Shaping a minibinder against an AraC/XylS-type protein

The target is an alphaproteobacterial protein containing an AraC/XylS-type helix-turn-helix domain. Its binding site is mostly helical, with adjoining loops and short strands, and mixes nonpolar and charged side chains.

Target sequence: MLMAHGTLPAGNRDFIEGGHGDAPDDDANPALRRRRTPKGAKLTPWQLRRAQELMFEQLTGTLKVVEIAQGLGMSTMHFTKAFKHTVGIPPYGWHLRQRIARSASLLHDDALTLAEIAAECGFSDQSHYTKAFRRALGITPGKWRRTLKIGVLRGDEMIRLTQVR

Starting minibinder, 87 residues long: MSRAEKLEKKVRKMFKKEMKKSPNISRRYQKRMEKYFENVFKGFMKVLRKVEKKAEEEGDEDEEEEEKELLELMFIILKNLIKLFFP

In silico complex, binder last:
């Protein structure tokens, strides 16, 4: 006698008839996770403001998306998708942008080295900071600081900045 | 109106325009964006005053061209900074 249907690799049947007495737990069913990410789901204005405030509290440290989602009563996946739909970029990308913006605001202070600015803004090493800064602003932080001191623009730096869009 | 004053007016108008498009940002985020923006802008104005003073004292085409290149760089950087706030 074949136990055929229960043993087939028809893995799409997550809830074959067995054990239906307490039939499907909505939270455990993969198909029902789709209801938590419908097209068009955005954060409310209150959720967006609260999310951004929580993310700023973590600006110098590791972004803990699970804690932000918990504070909004959302799963991590639901929050991440809703945030991206509302803001246009994922939470990590938005948070990185804020760290870069803060670092730019510190570059005028001659008392801080680039390594100190990177650490102050939550970067674990200066090389990552430099690459992220250049990607975001079109110029390295070292070149930015040098410009602030002498006001000299290099030709290839200008060409790169005009192409950044 | 000086070139620096024209730059300031243009960039501040851009910043205010983007802020009005984003009515749902928190007041705390708005305050931080303004702080970061102002710190960058003040740093640039320091440099511009030095370059303008040098151009006035030497008064040649090389110094005027250096000022124009600096203003263009600053505008691009400030525009990119605003884009960080408003993706």
């Amino acid at each position: 006698m074949l136990m055929a249907h229960g043993t087939l690799p028809a893995g799409n049947r997550d809830f074959i008839e067995g054990g239906h007495g307490d039939a499907p737990d909505d939270d455990a069913n993969p198909a029902l996770r789709r209801r938590r990410t419908p097209k068009g789901a955005k954060l409310t204005p209150w959720q967006l403001r609260r999310a951004q405030e929580l993310m700023f509290e973590q600006l110098t440290g590791t972004l803990k998306v699970v804690e932000i989602a918990q504070g909004l009563g959302m799963s991590t996946m639901h929050f991440t998708k809703a945030f991206k739909h509302t803001v246009g970029i994922p939470p990590y990308g938005w948070h990185l942008r804020q760290r870069i913006a803060r670092s730019a605001s510190l570059l005028h202070d001659d008392a801080l080295t680039l390594a100190e600015i990177a650490a102050e803004c939550g970067f674990s090493d200066q090389s990552h900071y430099t690459k992220a800064f250049r990607r975001a602003l079109g110029i390295t932080p070292g070149k930015w600081r040098r410009t602030l001191k002498i006001g000299v623009l290099r030709g290839d730096e200008m060409i790169r900045l005009t192409q950044v869009r | 109106m000086s070139r620096a004053e024209k730059l300031e007016k243009k960039v501040r108008k851009m910043f205010k325009k983007e802020m009005k498009k984003s009515p749902n940002i928190s007041r705390r985020y708005q305050k931080r964006m303004e702080k970061y923006f102002e710190n960058v802008f003040k740093g640039f104005m320091k440099v511009l005053r030095k370059v303008e003073k040098k151009a006035e004292e030497e008064g040649d085409e090389d110094e005027e061209e250096e000022e124009k290149e600096l203003l263009e760089l600053m505008f691009i950087i400030l525009k990119n900074l605003i884009k960080l706030f408003f993706p």

All structures and outcomes here are predictions drawn from a modelled interface, not measurements. Each mutant is built from the current lead, the best design so far, and replaces it only if the modelled interface improves.

Problem: What does N24D do in the loop before the binder's second helix?

Solution: The modelled interface holds steady, so the starting design remains the current lead. Aspartate is close to asparagine in shape and rests against target Pro45 just as asparagine does.

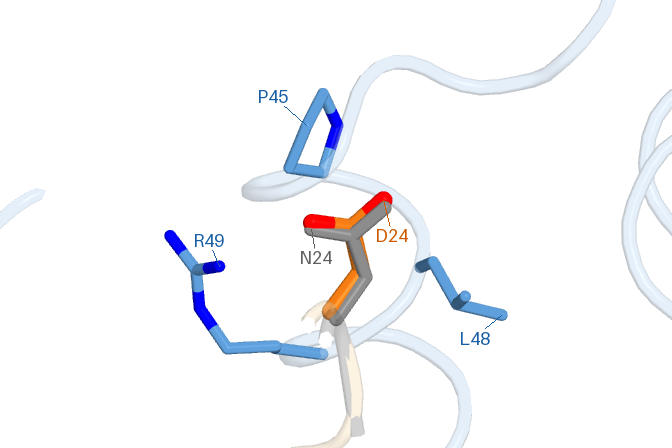
N24D near target Pro45, Leu48 and Arg49, with the old side chain gray, the new one orange and target residues blue. Here and below, any dashes link polar atoms that lie close in one sampled model; the description keeps to bonds found in a majority of the models.

Problem: How does I77K, in the binder's third helix, fare?

Solution: The modelled interface deteriorates. Isoleucine lies against target Ile139 and Trp144. Lysine keeps Trp144 and hydrogen-bonds to target Thr147, but loses Ile139. The new bond probably cannot repay the cost of placing a charge on this nonpolar patch.

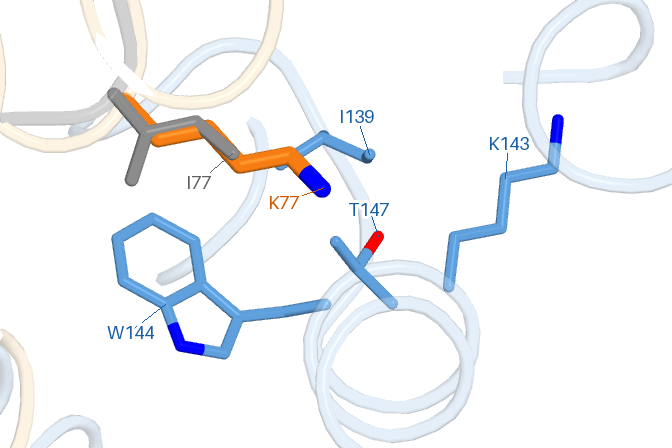
I77K near target Ile139, Trp144 and Thr147, with the old binder laid onto the new pose.

Problem: What follows from E72M, also in the third helix?

Solution: Little changes overall. Neither glutamate nor methionine makes lasting contact with the target. A salt bridge from binder Arg28 to target Glu57 disappears at no evident cost.

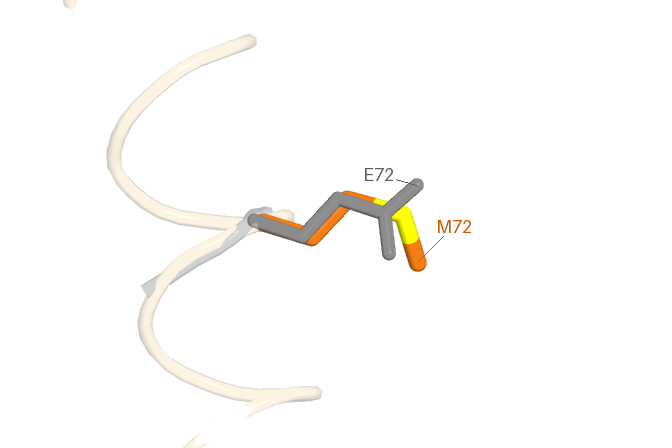
E72M, with the old binder laid onto the new pose and no target residue near enough to draw.

Problem: What happens with L70N and L73W in the third helix, plus P87M at the binder's end?

Solution: Together they make the modelled interface deteriorate. Asn70 hydrogen-bonds to the backbone of target Gly151, a residue that leucine only grazes. Trp73 keeps target Leu153 but trades Leu161 for Met158, and Met87 gives up proline's contact with target Ile89. Binder Asn80 also moves its hydrogen bond from the backbone of target Leu137 to that of Leu161. No single change can be blamed.

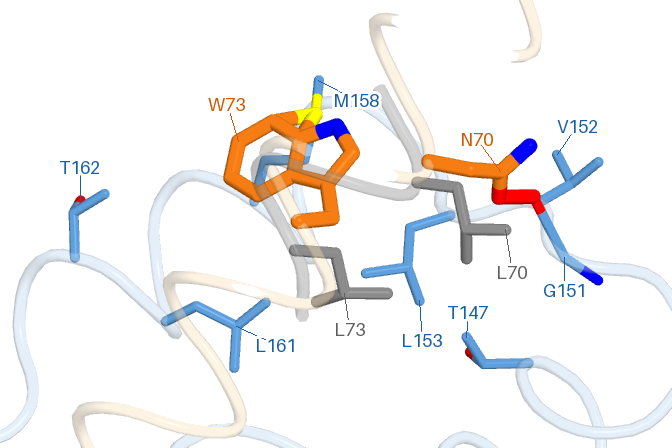
L73W and L70N near target Gly151, Leu153, Met158 and Leu161.

Problem: How does R32I, in the second helix, compare with the current lead?

Solution: It comes out about level. Isoleucine leans on target Phe56 as arginine does, suggesting that this contact needs a hydrocarbon surface more than a charge.

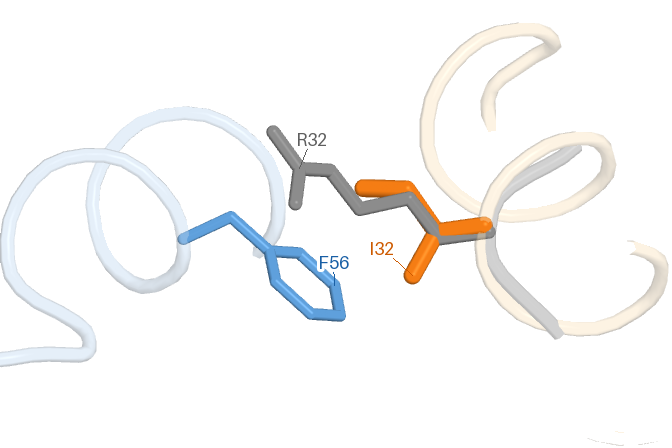
R32I beside target Phe56.

Problem: What comes of Y29F and V40G in the second helix, with N80D in the third?

Solution: The modelled interface deteriorates sharply. Phe29, lacking tyrosine's hydroxyl, loses the hydrogen bond to target Gln98. Gly40 abandons valine's packing against target Ala104, Ser105 and Trp144, and Asp80 no longer bonds to the backbone of target Leu137. Glycine may leave a cavity and loosen the helix, and aspartate lacks asparagine's hydrogen-bond donor, but their shares in the result are unknown.

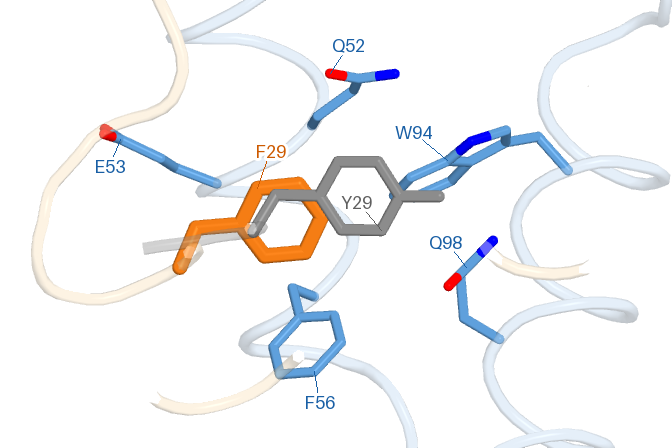
Y29F among target Gln52, Phe56, Trp94 and Gln98.

Problem: What is the effect of Y36D in the second helix?

Solution: The modelled interface is about as good as before. Tyrosine covers target Ala101, Arg102 and Ser105. Aspartate loses Ala101 but forms a salt bridge with Arg102 and a hydrogen bond with Ser105, which plausibly compensate for the missing ring.

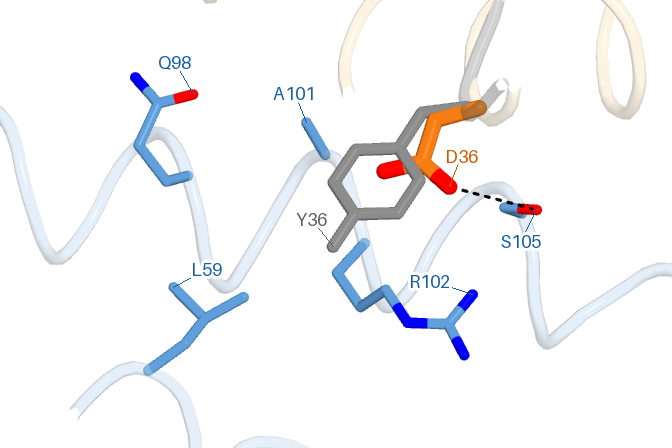
Y36D near target Ala101, Arg102 and Ser105.

Problem: How does a mutant combining Y29E with the third-helix changes E66S and N80H fare?

Solution: Its modelled interface deteriorates. Glu29 keeps target Trp94 but loses tyrosine's contacts with Gln52, Phe56 and Gln98. Ser66 drops a marginal contact with target Gly151 and Val152, and His80 touches target Leu137 without bonding to its backbone. The losses at binder positions 29 and 80 are both plausible causes.

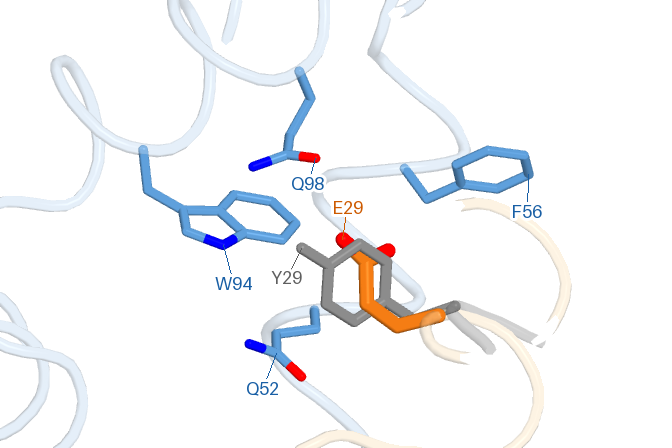
Y29E among target Gln52, Phe56, Trp94 and Gln98.

Problem: What does F85M do near the end of the third helix?

Solution: The modelled interface improves, and this mutant becomes the current lead. Both side chains touch target Ala101, so that contact does not explain the gain. Flexible methionine may let the helix settle differently: binder Ile77 now reaches target Leu161, and binder Asn80 reaches target Val164, while some contacts with target Gln52, Glu53 and Glu57 lapse.

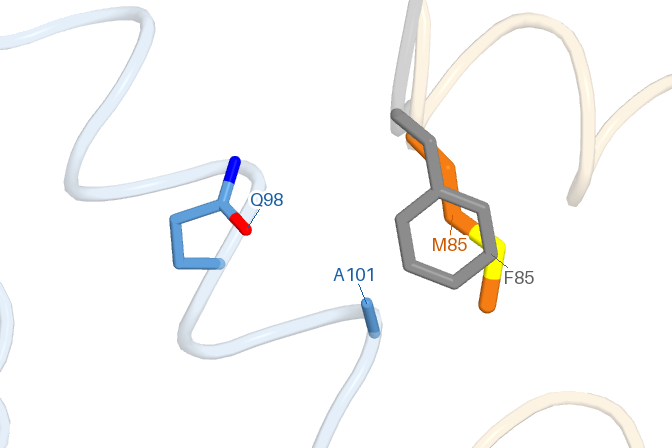
F85M beside target Gln98 and Ala101.

Problem: What happens when R32Q joins I76A and K83E in the third helix?

Solution: The result is essentially unchanged, and the current lead stays. Gln32 still meets target Phe56, while the small Ala76 loses target Leu161. Glu83 keeps the hydrogen bond to target Arg97, which uses the binder's backbone and so needs no particular side chain.

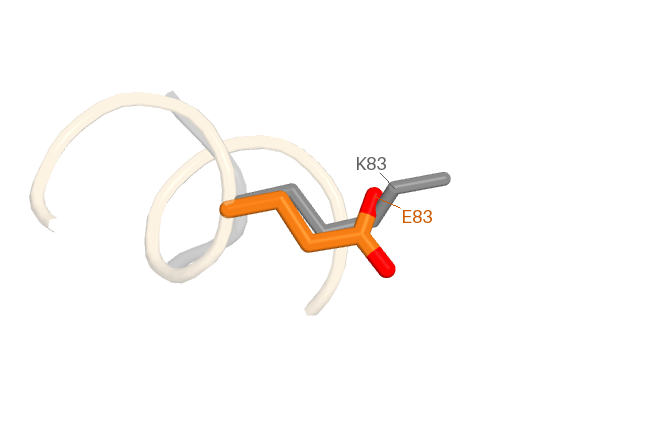
K83E, with no target residue near enough to draw.

Problem: How do Y29A, Y36F and N80R act together?

Solution: They leave the modelled interface about level. Ala29 keeps target Phe56 but loses Trp94 and Gln98, while Phe36 adds contacts with target Phe56 and Leu59. Arg80 preserves the bond to the backbone of target Leu137, though not the one to Leu161. Gains and losses may cancel.

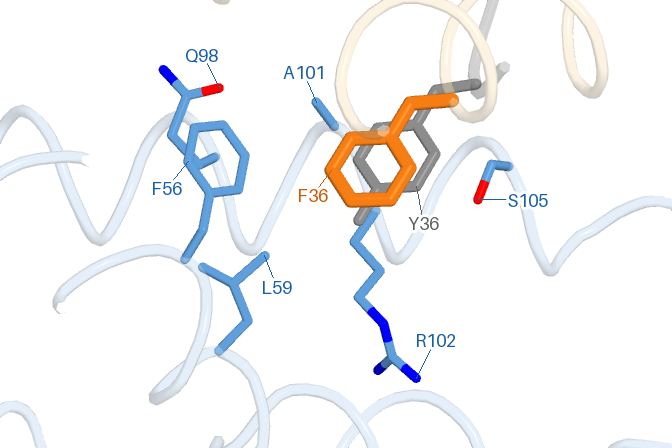
Y36F near target Phe56, Leu59, Ala101, Arg102 and Ser105.

Problem: What does Y36F do by itself?

Solution: The modelled interface deteriorates. Phenylalanine again adds target Phe56 and Leu59, but binder Asn39, Leu73 and Met85 lose contact with target His108, Leu161 and Ala101, respectively. Since aspartate is tolerated here, a polar group may suit target Arg102 and Ser105. The accompanying changes in the previous mutant apparently offset this cost.

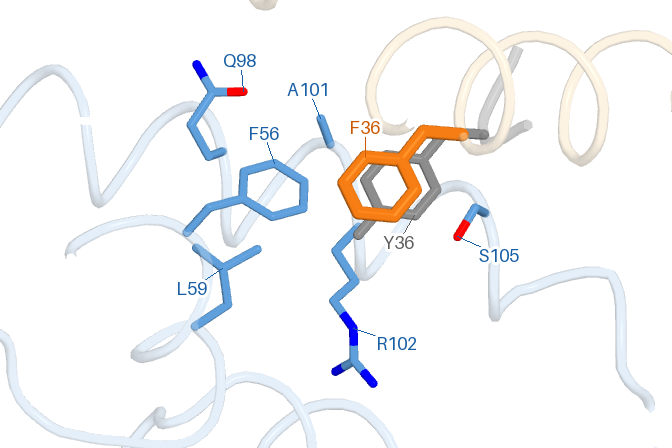
Y36F among target Phe56, Leu59, Gln98, Arg102 and Ser105.

Problem: What follows from L73I in the third helix?

Solution: There is no appreciable difference. Leucine touches target Leu153, Met158 and Leu161, whereas isoleucine only brushes Thr147. Either that packing matters little, or a new salt bridge from binder Arg28 to target Glu53 makes up for it.

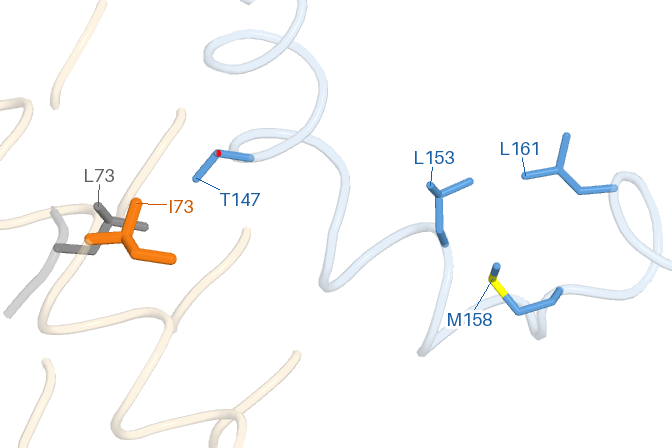
L73I near target Thr147, Leu153, Met158 and Leu161.

Problem: How do N24D and Y29A fare alongside K50R in the second helix?

Solution: The modelled interface improves, and all three join F85M in the current lead. Where lysine has no lasting contact, Arg50 hydrogen-bonds to the backbone of target Leu148 and Ile150 and rests on Gly151 and Val152. Arginine's broad, donor-rich tip suits exposed backbone carbonyls. Asp24 keeps target Pro45 and adds a salt bridge to Arg49, while Ala29 retains only target Phe56. Arg50 is an appealing explanation, since N24D alone is neutral in the starting design, but no mutant isolates it.

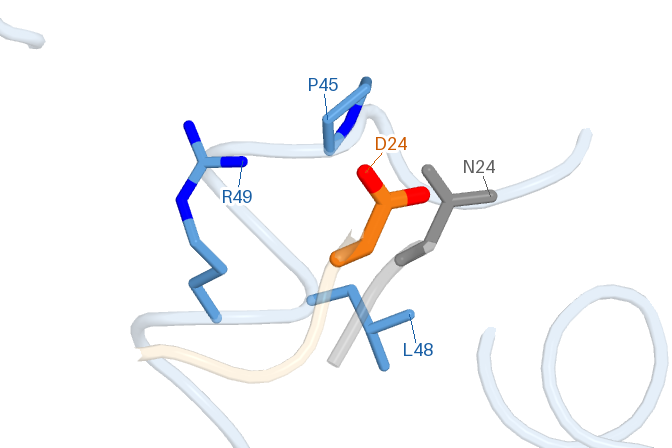
N24D beside target Pro45, Leu48 and Arg49.

Problem: What is the effect of L81F in the third helix?

Solution: The modelled interface neither improves nor deteriorates noticeably. The larger ring keeps target Ala101 and exchanges Leu137 for Ala104 and Trp144. Meanwhile binder Asn80 loses its hold on target Leu137, perhaps cancelling any gain.

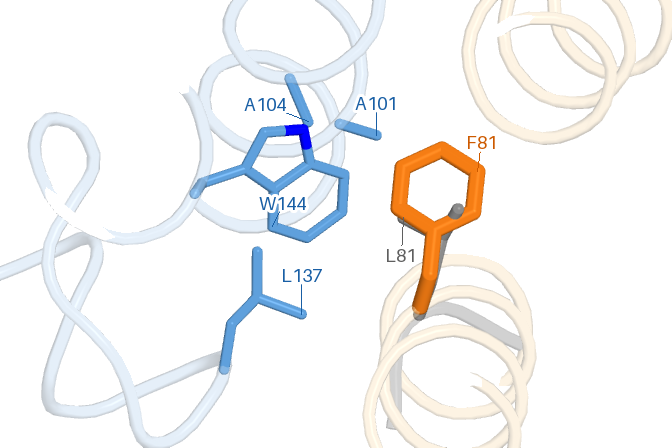
L81F among target Ala101, Ala104, Leu137 and Trp144.

Problem: What comes of the loop change I25D together with Y36F and N80R?

Solution: A large deterioration follows. Asp25 touches target Pro45 in place of isoleucine's glancing contacts with Arg49 and Gln52, and binder Asp24 loses both Pro45 and its salt bridge to Arg49. Phe36 adds target Phe56, and Arg80 keeps the bond to target Leu137. Adjacent negative charges may disturb the loop, but Y36F is unfavorable alone in an earlier lead and may share the blame.

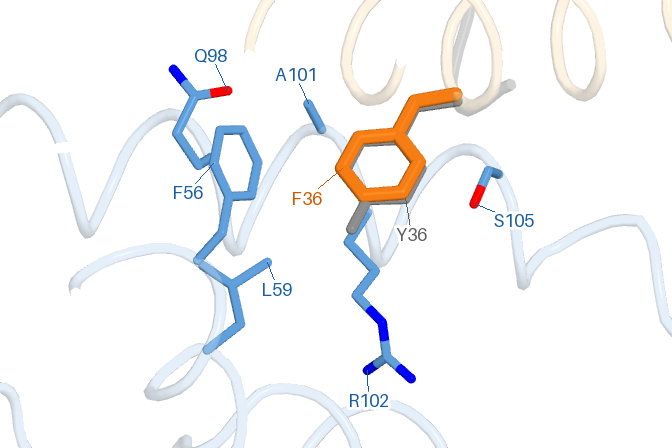
Y36F with target Phe56, Leu59, Ala101, Arg102 and Ser105.

Problem: How does R32Y compare with the current lead?

Solution: The two are much alike. Tyrosine stays against target Phe56 but loses arginine's hydrogen bond to its backbone, while binder Arg28 gains a salt bridge with target Glu57. Again, quite different side chains seem able to cover this ring.

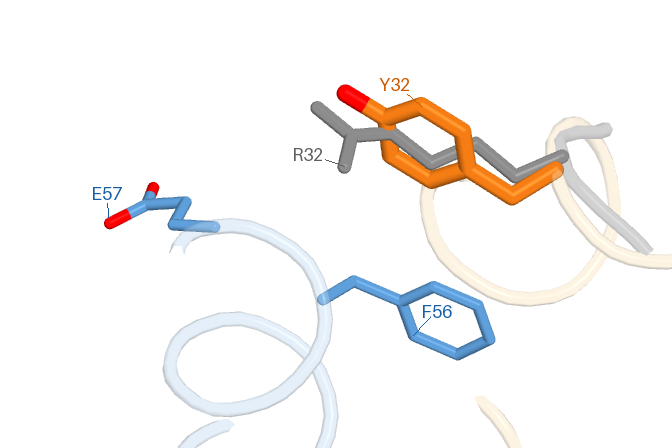
R32Y beside target Phe56 and Glu57.

Problem: What happens with I25V in the loop, K54E in the second helix and K83E in the third?

Solution: The modelled interface deteriorates. Val25 skims target Arg49 and Gln52 as isoleucine does, and Glu83 keeps its backbone bond to target Arg97. Glu54, however, loses lysine's contact with target Met158, and binder Arg50 trades its bonds to the backbone of target Leu148 and Ile150 for bonding to Lys149. That rearrangement may be the cause, although K54E is never tested alone.

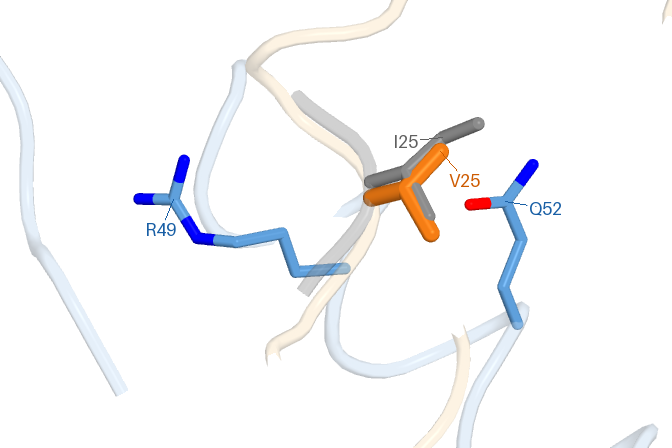
I25V near target Arg49 and Gln52.

The best design overall carries N24D, Y29A, K50R and F85M. Its modelled interface improves on that of the starting design and is predicted with confidence.

Final sequence: MSRAEKLEKKVRKMFKKEMKKSPDISRRAQKRMEKYFENVFKGFMKVLRRVEKKAEEEGDEDEEEEEKELLELMFIILKNLIKLMFP

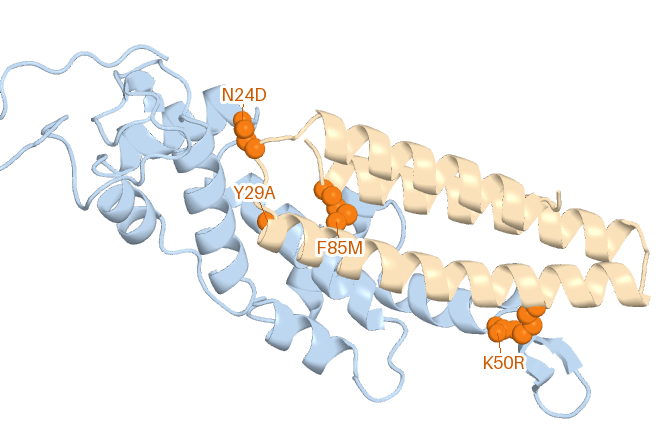
The whole final complex, with the target pale blue, the binder pale orange and the side chains changed by N24D, Y29A, K50R and F85M as orange spheres.

For this target, the predictions favor a nonpolar core, with binder Val40, Phe44, Ile77, Leu81 and Leu84 covering the surface around target Ala101, Ala104, Leu137, Ile139 and Trp144, and methionine preferred to phenylalanine at binder position 85. Around that core they favor a side chain with a polar group at binder position 36 and a hydrogen-bond donor at 80 that reaches the backbone of target Leu137. Binder Asp24, facing target Arg49, and binder Arg50, facing the backbone of target Leu148 and Ile150, are favored as a set with Ala29. Binder positions 32 and 72 accept the substitutions tried, as do 73 with isoleucine and 81 with phenylalanine.

The predictions argue against lysine at binder position 77 and against Y36F alone. Less certainly, because the evidence comes from combined changes, they also discourage glycine at binder position 40, aspartate or histidine at 80, and acidic side chains at 25, 29 and 54.